A binder at this site must satisfy the exposed backbone of a strand while covering the aromatic and aliphatic side chains around it. The target is a dinitrogenase iron-molybdenum cofactor biosynthesis domain-containing protein from Bacteroidota, and the binder is a helical, 65-residue minibinder. All structures and binding changes here are computed, not measured.

Target sequence: MSKKKLAMPLENGYLAQHFGHSREFAFFEIEDNKIVKEYRQEPPPHAEGTIPRWLVQNQATDILVGGIGPKAIEILYNQGINVYVGVAVDEAVNLALDFINGDLKFGQNYCHH

Starting binder: QKLTQREKAFLNNTNFLFKFGKALGMSDEEIIAFFSQFKTAEDLFEKVESDPELLAEFRKFRAAQ

Modelled complex:
């Protein structure tokens, strides 16, 4: 049985450029390569490490982002969560389908230092 | 030598990147530093595609997974 929970930050329904700037995350529960549930949730206020720990608490297994900081990467990596960086901007459901089909496209800037 | 779309997804998966870096003997800090030198995904792909030893190590590690 293959179960995944895909999370992504949104801005106006599209993948947000900055992991920490988003006021809304989409979550897709995926079973056997099918979306079985989609929901949205407001993340906690941005502070170092807060949003990554919240994603762990929500049992995210896979995360799509444009840019993300090294502290967030470290926290998520230590929990065994797959974080895909530099993902091209698209609508949430299109990204979820691309993820399922192994067709994710990359083209955004990574974490900016 | 060009990367396939699936190979590109693995290179942009941080969990995979850390596992690969550790297989090469790198510390967490060295892995983060390596990834941080690239501004875009395309820069990372160009680095791997232009370095035959790195590309070969990546494909070897991926096949062993």
């Amino acid at each position: 049985m293959s179960k995944k929970k895909l999370a992504m930050p949104l801005e106006n329904g599209y993948l947000a450029q900055h992991f920490g700037h988003s006021r809304e995350f989409a979550f897709f529960e995926i079973e056997d390569n099918k979306i079985v549930k989609e929901y949205r949730q407001e993340p906690p206020p941005h502070a170092e490490g807060t949003i990554p720990r919240w994603l762990v608490q929500n049992q995210a297994t896979d995360i799509l982002v444009g840019g993300i900081g090294p502290k967030a990467i470290e926290i998520l990596y230590n929990q065994g969560i797959n974080v895909y960086v530099g993902v091209a901007v698209d609508e949430a459901v299109n990204l979820a389908l691309d993820f399922i089909n192994g067709d994710l496209k990359f083209g955004q800037n990574y974490c900016h230092h | 030598q060009k990367l396939t779309q699936r190979e590109k997804a693995f290179l942009n998966n941080t969990n995979f990147l850390f596992k690969f870096g550790k297989a090469l003997g790198m510390s967490d800090e060295e892995i983060i530093a390596f990834f941080s030198q690239f501004k875009t995904a395309e820069d990372l792909f160009e680095k791997v595609e232009s370095d035959p030893e790195l590309l070969a190590e990546f494909r070897k590690f991926r096949a062993a997974q």

Initially, binder residues 12–15 lie along the target's N82–V85 strand, and binder F18 rests on target helix residues I73 and Y77. Binder helices 1, 3 and 4 meet the target loop bearing F106 and Y110. Each step modifies the current lead, the best design so far.

## Step 1: L44V

The L44V variant's predicted binding underperforms the starting design's. In helix 4, leucine rests against target Y110, whereas valine makes no lasting contact. Leucine's bulk may help seat this helix, and it is retained.

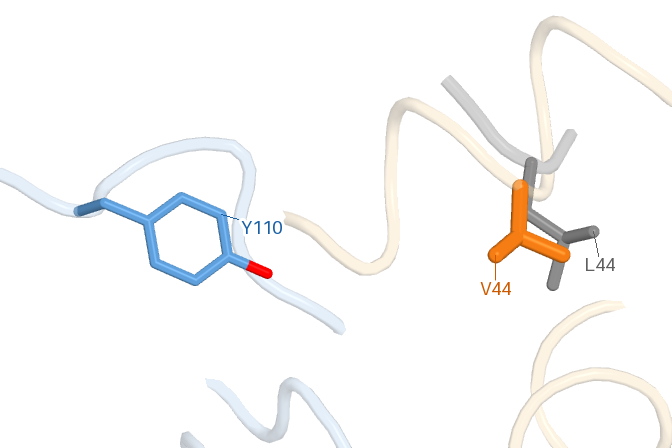
L44V beside target Y110, with the old side chain gray, the new one orange and the target blue. Throughout, dashed lines are the polar contacts of just the one model drawn; some don't hold up in repeat predictions, and the text doesn't count them.

## Step 2: Q5K

With Q5K, the complex is expected to form about as readily. This helix 1 position trades a hydrogen bond to the target's L104 backbone for a salt bridge with target D103. The exchange appears even and is not kept.

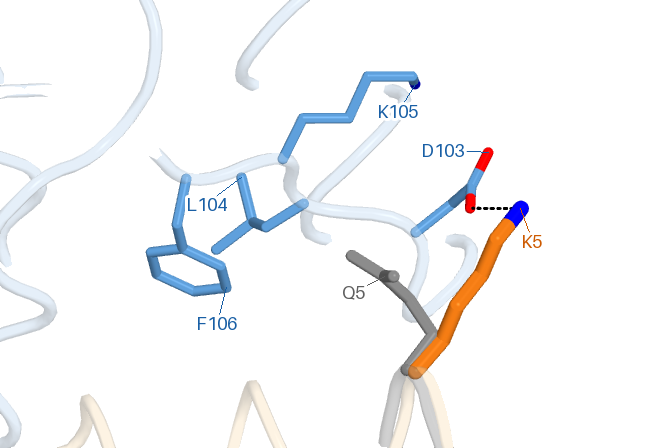
Q5K with target D103, L104, K105 and F106.

## Step 3: N15R

The N15R variant's modelled engagement likely intensifies. Asparagine in helix 2 contacts target N82; arginine stays against it while reaching the target's D62 carboxylate and G80 backbone. The added salt bridge and hydrogen bond plausibly explain the gain, and this becomes the current lead.

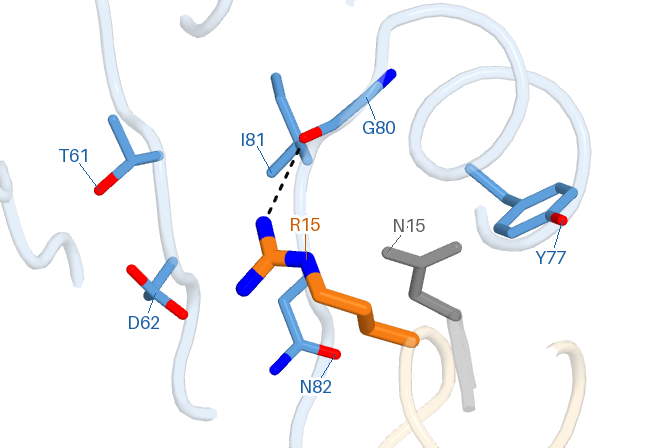
N15R with target residues including D62, G80 and N82.

## Step 4: F18N/K39A/F45L

Binding-wise, F18N/K39A/F45L is predicted to be severely impaired. No reliable bound arrangement emerges. In the current lead, F18 and F45 cover target Y77 and F106, respectively, while K39 bonds to target Y110 through its backbone. Lost aromatic packing is a plausible cause, but the swaps are not separated.

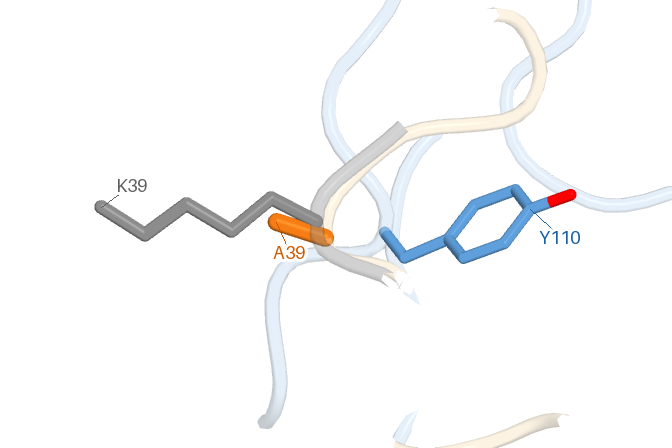
K39A near target Y110, with the variant laid onto the earlier design's pose.

## Step 5: Q5K/A9I/L24Q

Q5K/A9I/L24Q outperforms the current lead in predicted binding. In helix 1, A9 only grazes target Y84, G102, L104 and F106, whereas isoleucine nestles against them. Binder K5 pairs with target D103, and position 24 stays off the interface. Since Q5K alone was neutral, filling this largely nonpolar patch is the likeliest explanation, though unproven. All three swaps carry forward.

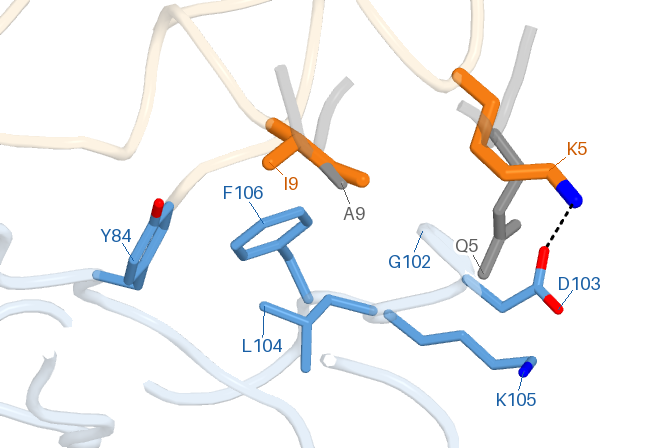
A9I and Q5K with target Y84 and G102–F106.

## Step 6: F18L/F35M/F45Q

With F18L/F35M/F45Q, the complex is expected to form less readily. Binder L18 keeps target Y77 but loses I73, M35 gives up packing against target V85 and Y110, and Q45 only brushes target F106. Together, the phenylalanines seem to cover these hydrophobic surfaces better, and they stay.

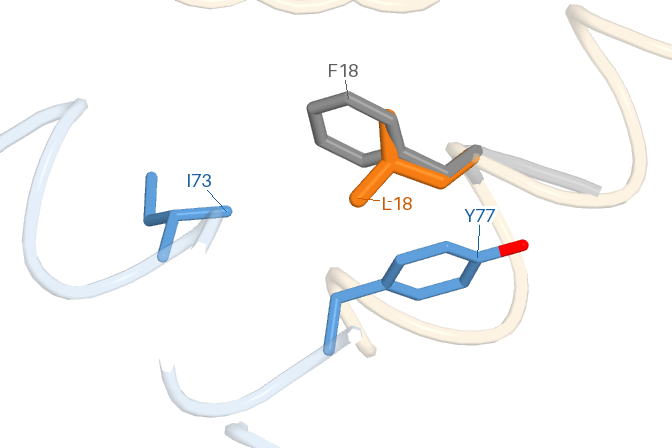
F18L with target I73 and Y77.

## Step 7: K5E/R6H/F38L

The K5E/R6H/F38L variant's modelled engagement likely remains steady. The salt bridge to target D103 disappears, position 6 remains peripheral, and leucine takes over the loop contact with target Y110. Neither that salt bridge nor a ring at position 38 appears essential. The swaps are not kept.

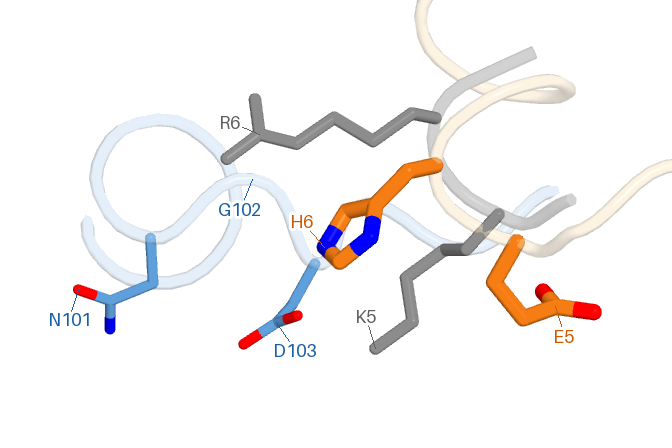
K5E and R6H with target N101, G102 and D103.

## Step 8: R6T/F38D/A41V

Predicted binding of R6T/F38D/A41V is greatly impaired, and the binder cannot be placed with confidence. Binder R6 is marginal beforehand, but F38 and A41 both lie against target Y110. A carboxylate may suit that ring poorly, or valine may crowd it.

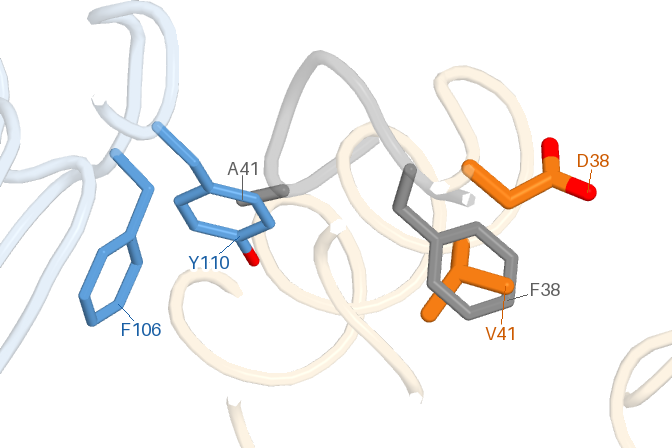
A41V and F38D near target F106 and Y110, overlaid on the earlier design's pose.

## Step 9: N12K

N12K falls far behind the current lead in predicted binding. This loop residue keeps its backbone bond to target V85 and its packing against F106, but its hydrogen bond moves from target Y110 to N109. Elsewhere, binder F35 and A41 lose some packing, and binder D28 approaches the like-charged target E74. The compact asparagine may therefore help align the wider interface.

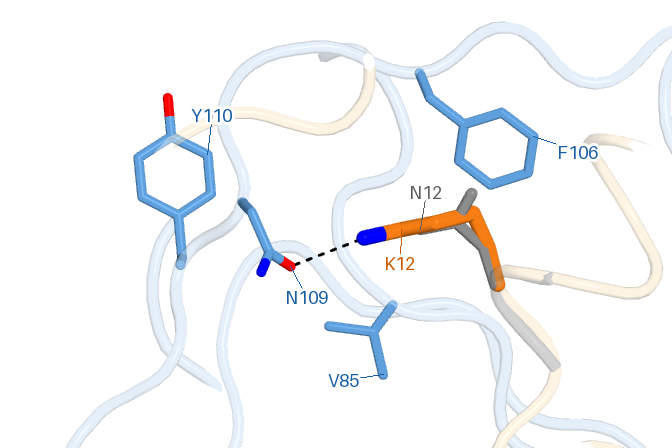
N12K with target V85, F106, N109 and Y110.

## Step 10: F10A/K19A/F58V

With F10A/K19A/F58V, the complex is expected to form more readily. These positions, in helices 1, 2 and 5, make no persistent target contact before or after. Other contacts shift, with binder R6 bonding to the target's N101 backbone, but they do not clearly explain the gain. This variant becomes the current lead.

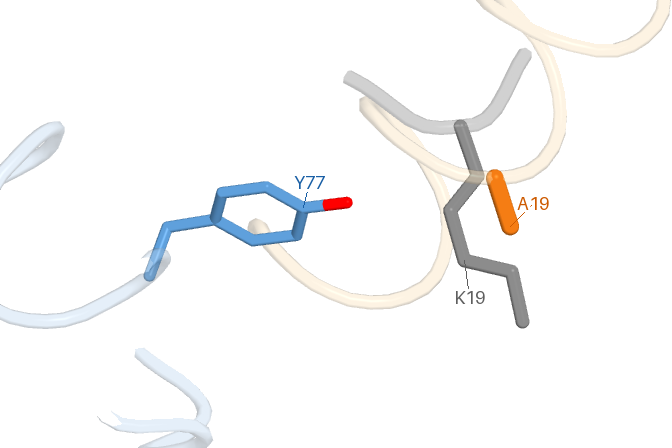
K19A with target Y77.

## Step 11: L17Q

The L17Q variant's computed engagement likely holds steady. Neither side chain at this helix 2 position contacts the target consistently, which may explain the tolerance. Leucine stays.

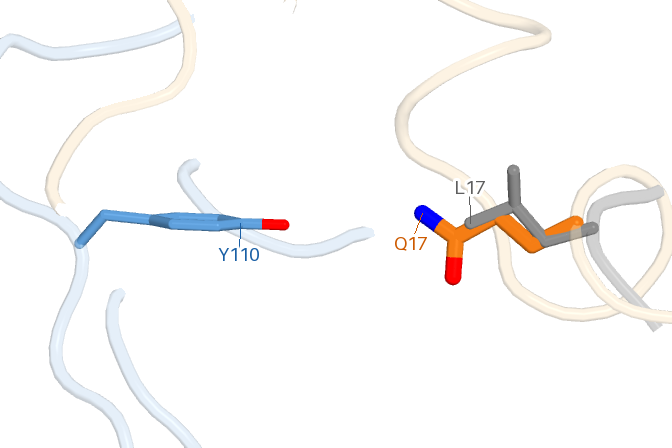
L17Q with target Y110.

## Step 12: T40E

Binding-wise, T40E is predicted to be severely impaired. The loop threonine only skims target N109 and Y110, and the variant yields no dependable complex, so contacts leave the loss unexplained. A longer, charged residue might disturb the neighboring backbone bond between binder K39 and target Y110.

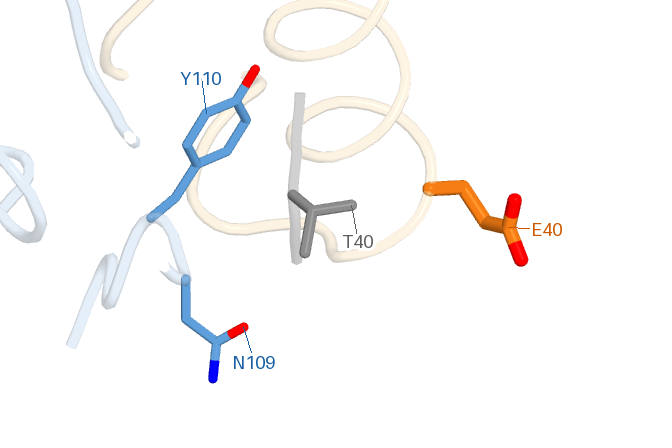
T40E near target N109 and Y110, superimposed on the earlier design's pose.

## Step 13: T14V

The T14V variant's predicted binding parallels the current lead's. At the start of helix 2, valine lacks the hydroxyl that bonds to the target strand, but keeps the backbone pairing with target V83 and adds packing against Y77. Nonpolar contact may offset the lost polar bonds. Threonine stays.

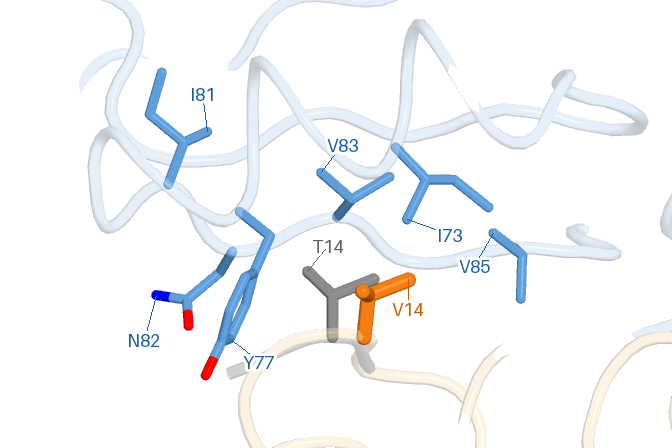
T14V with target residues including Y77, N82 and V83.

## Step 14: R6E/T14E/T40S

With R6E/T14E/T40S, the complex is expected to form far less readily. Binder position 6 loses its bond to target N101, and S40 remains peripheral. Binder E14 keeps the backbone pairing but loses threonine's other hydrogen bonds and lies among target I73, V83 and V85. Burying a charge there is probably costly, although the other swaps may contribute.

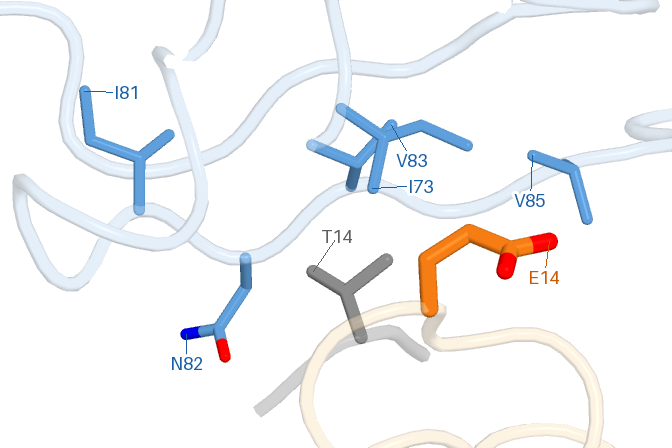
T14E with target residues including I73, V83 and V85.

## Step 15: K5M/R6E/L44A

The K5M/R6E/L44A variant's modelled engagement likely fades. Methionine touches target D103 without a salt bridge, and glutamate loses the bond to target N101. Alanine packs against target Y110, which leucine only grazes in the current lead. The cost may come from a more negative helix 1 near target D103, or from reduced bulk supporting helix 4.

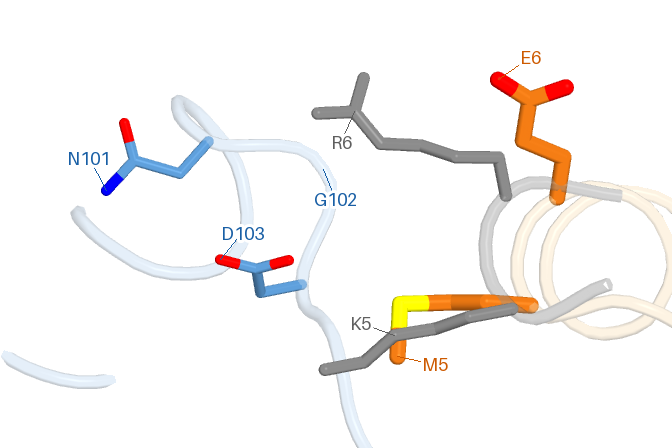
K5M and R6E with target N101, G102 and D103.

## Step 16: N13M/F18L/A41N

Predicted binding of N13M/F18L/A41N is greatly impaired, with no trustworthy placement of the binder. The swaps alter several patches at once: binder N13 meets the target strand, F18 the target helix, and A41 target F106 and Y110. A larger, polar residue may fit poorly against those rings, but no swap can be singled out.

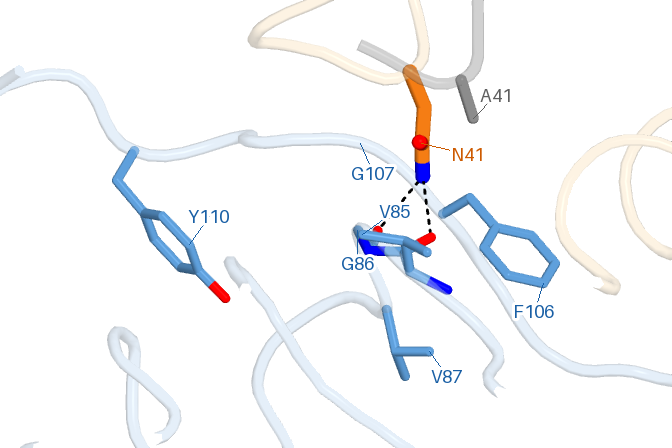
A41N near target V85, F106 and Y110, laid onto the earlier design's pose.

## Step 17: N13F

N13F greatly underperforms the current lead in predicted binding. Phenylalanine still lies against target N82 and Y84 but cannot make asparagine's hydrogen bond to N82. This suggests that the binder loop needs a small polar partner for the strand here, and that packing alone is insufficient.

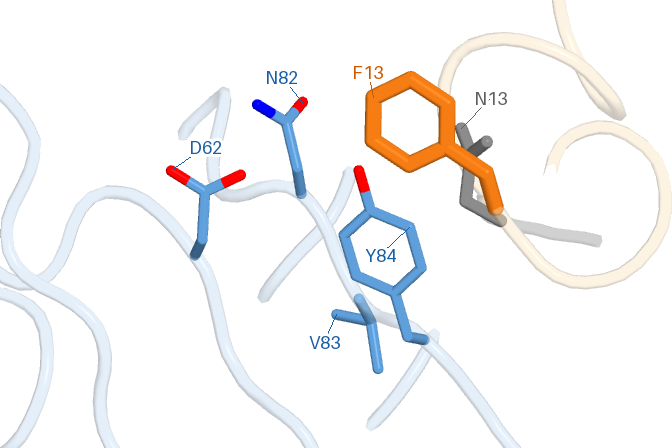
N13F with target D62, N82, V83 and Y84.

## What the predictions favor

The best design comes from step 10 and carries Q5K/A9I/F10A/N15R/K19A/L24Q/F58V. Its interface is confidently modelled, and its predicted binding is far better than the starting design's.

Final binder: QKLTKREKIALNNTRFLFAFGKAQGMSDEEIIAFFSQFKTAEDLFEKVESDPELLAEVRKFRAAQ

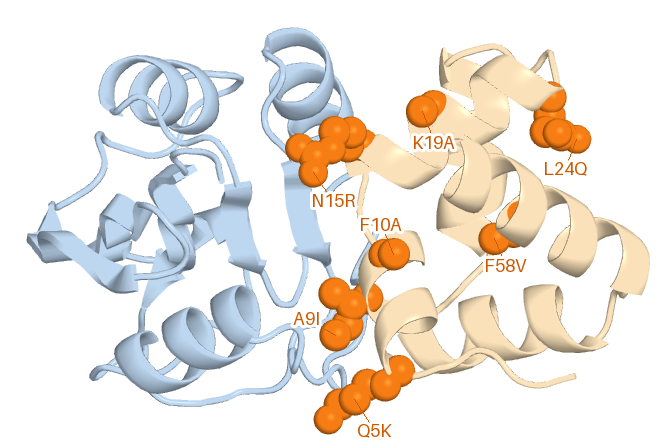
The final complex, with the target pale blue, the binder pale orange and side chains that differ from the start as orange spheres.

Along the target strand, the predictions favor hydrogen-bonding asparagines at binder positions 12 and 13, and threonine or valine at 14, whose backbone pairs with target V83. Arginine is preferred to asparagine at 15, although its salt bridge to target D62 does not persist in the final model.

Around the strand, they favor hydrophobic cover: binder I9 and F45 against target F106, F18 against target I73 and Y77, and F35 against target I73, V85 and Y110. Target Y110 also takes a small alanine at binder position 41, phenylalanine or leucine at 38, and a backbone bond from 39. Threonine at 40 and leucine at 44 are worth keeping despite little direct contact, whereas positions 5 and 17 tolerate change.

The predictions disfavor lysine at binder position 12, phenylalanine at 13 and glutamate at 40. Less certainly, because the evidence comes from combined swaps, they also argue against acidic residues at 6, 14 or 38, larger residues at 41, and removing several interface phenylalanines together.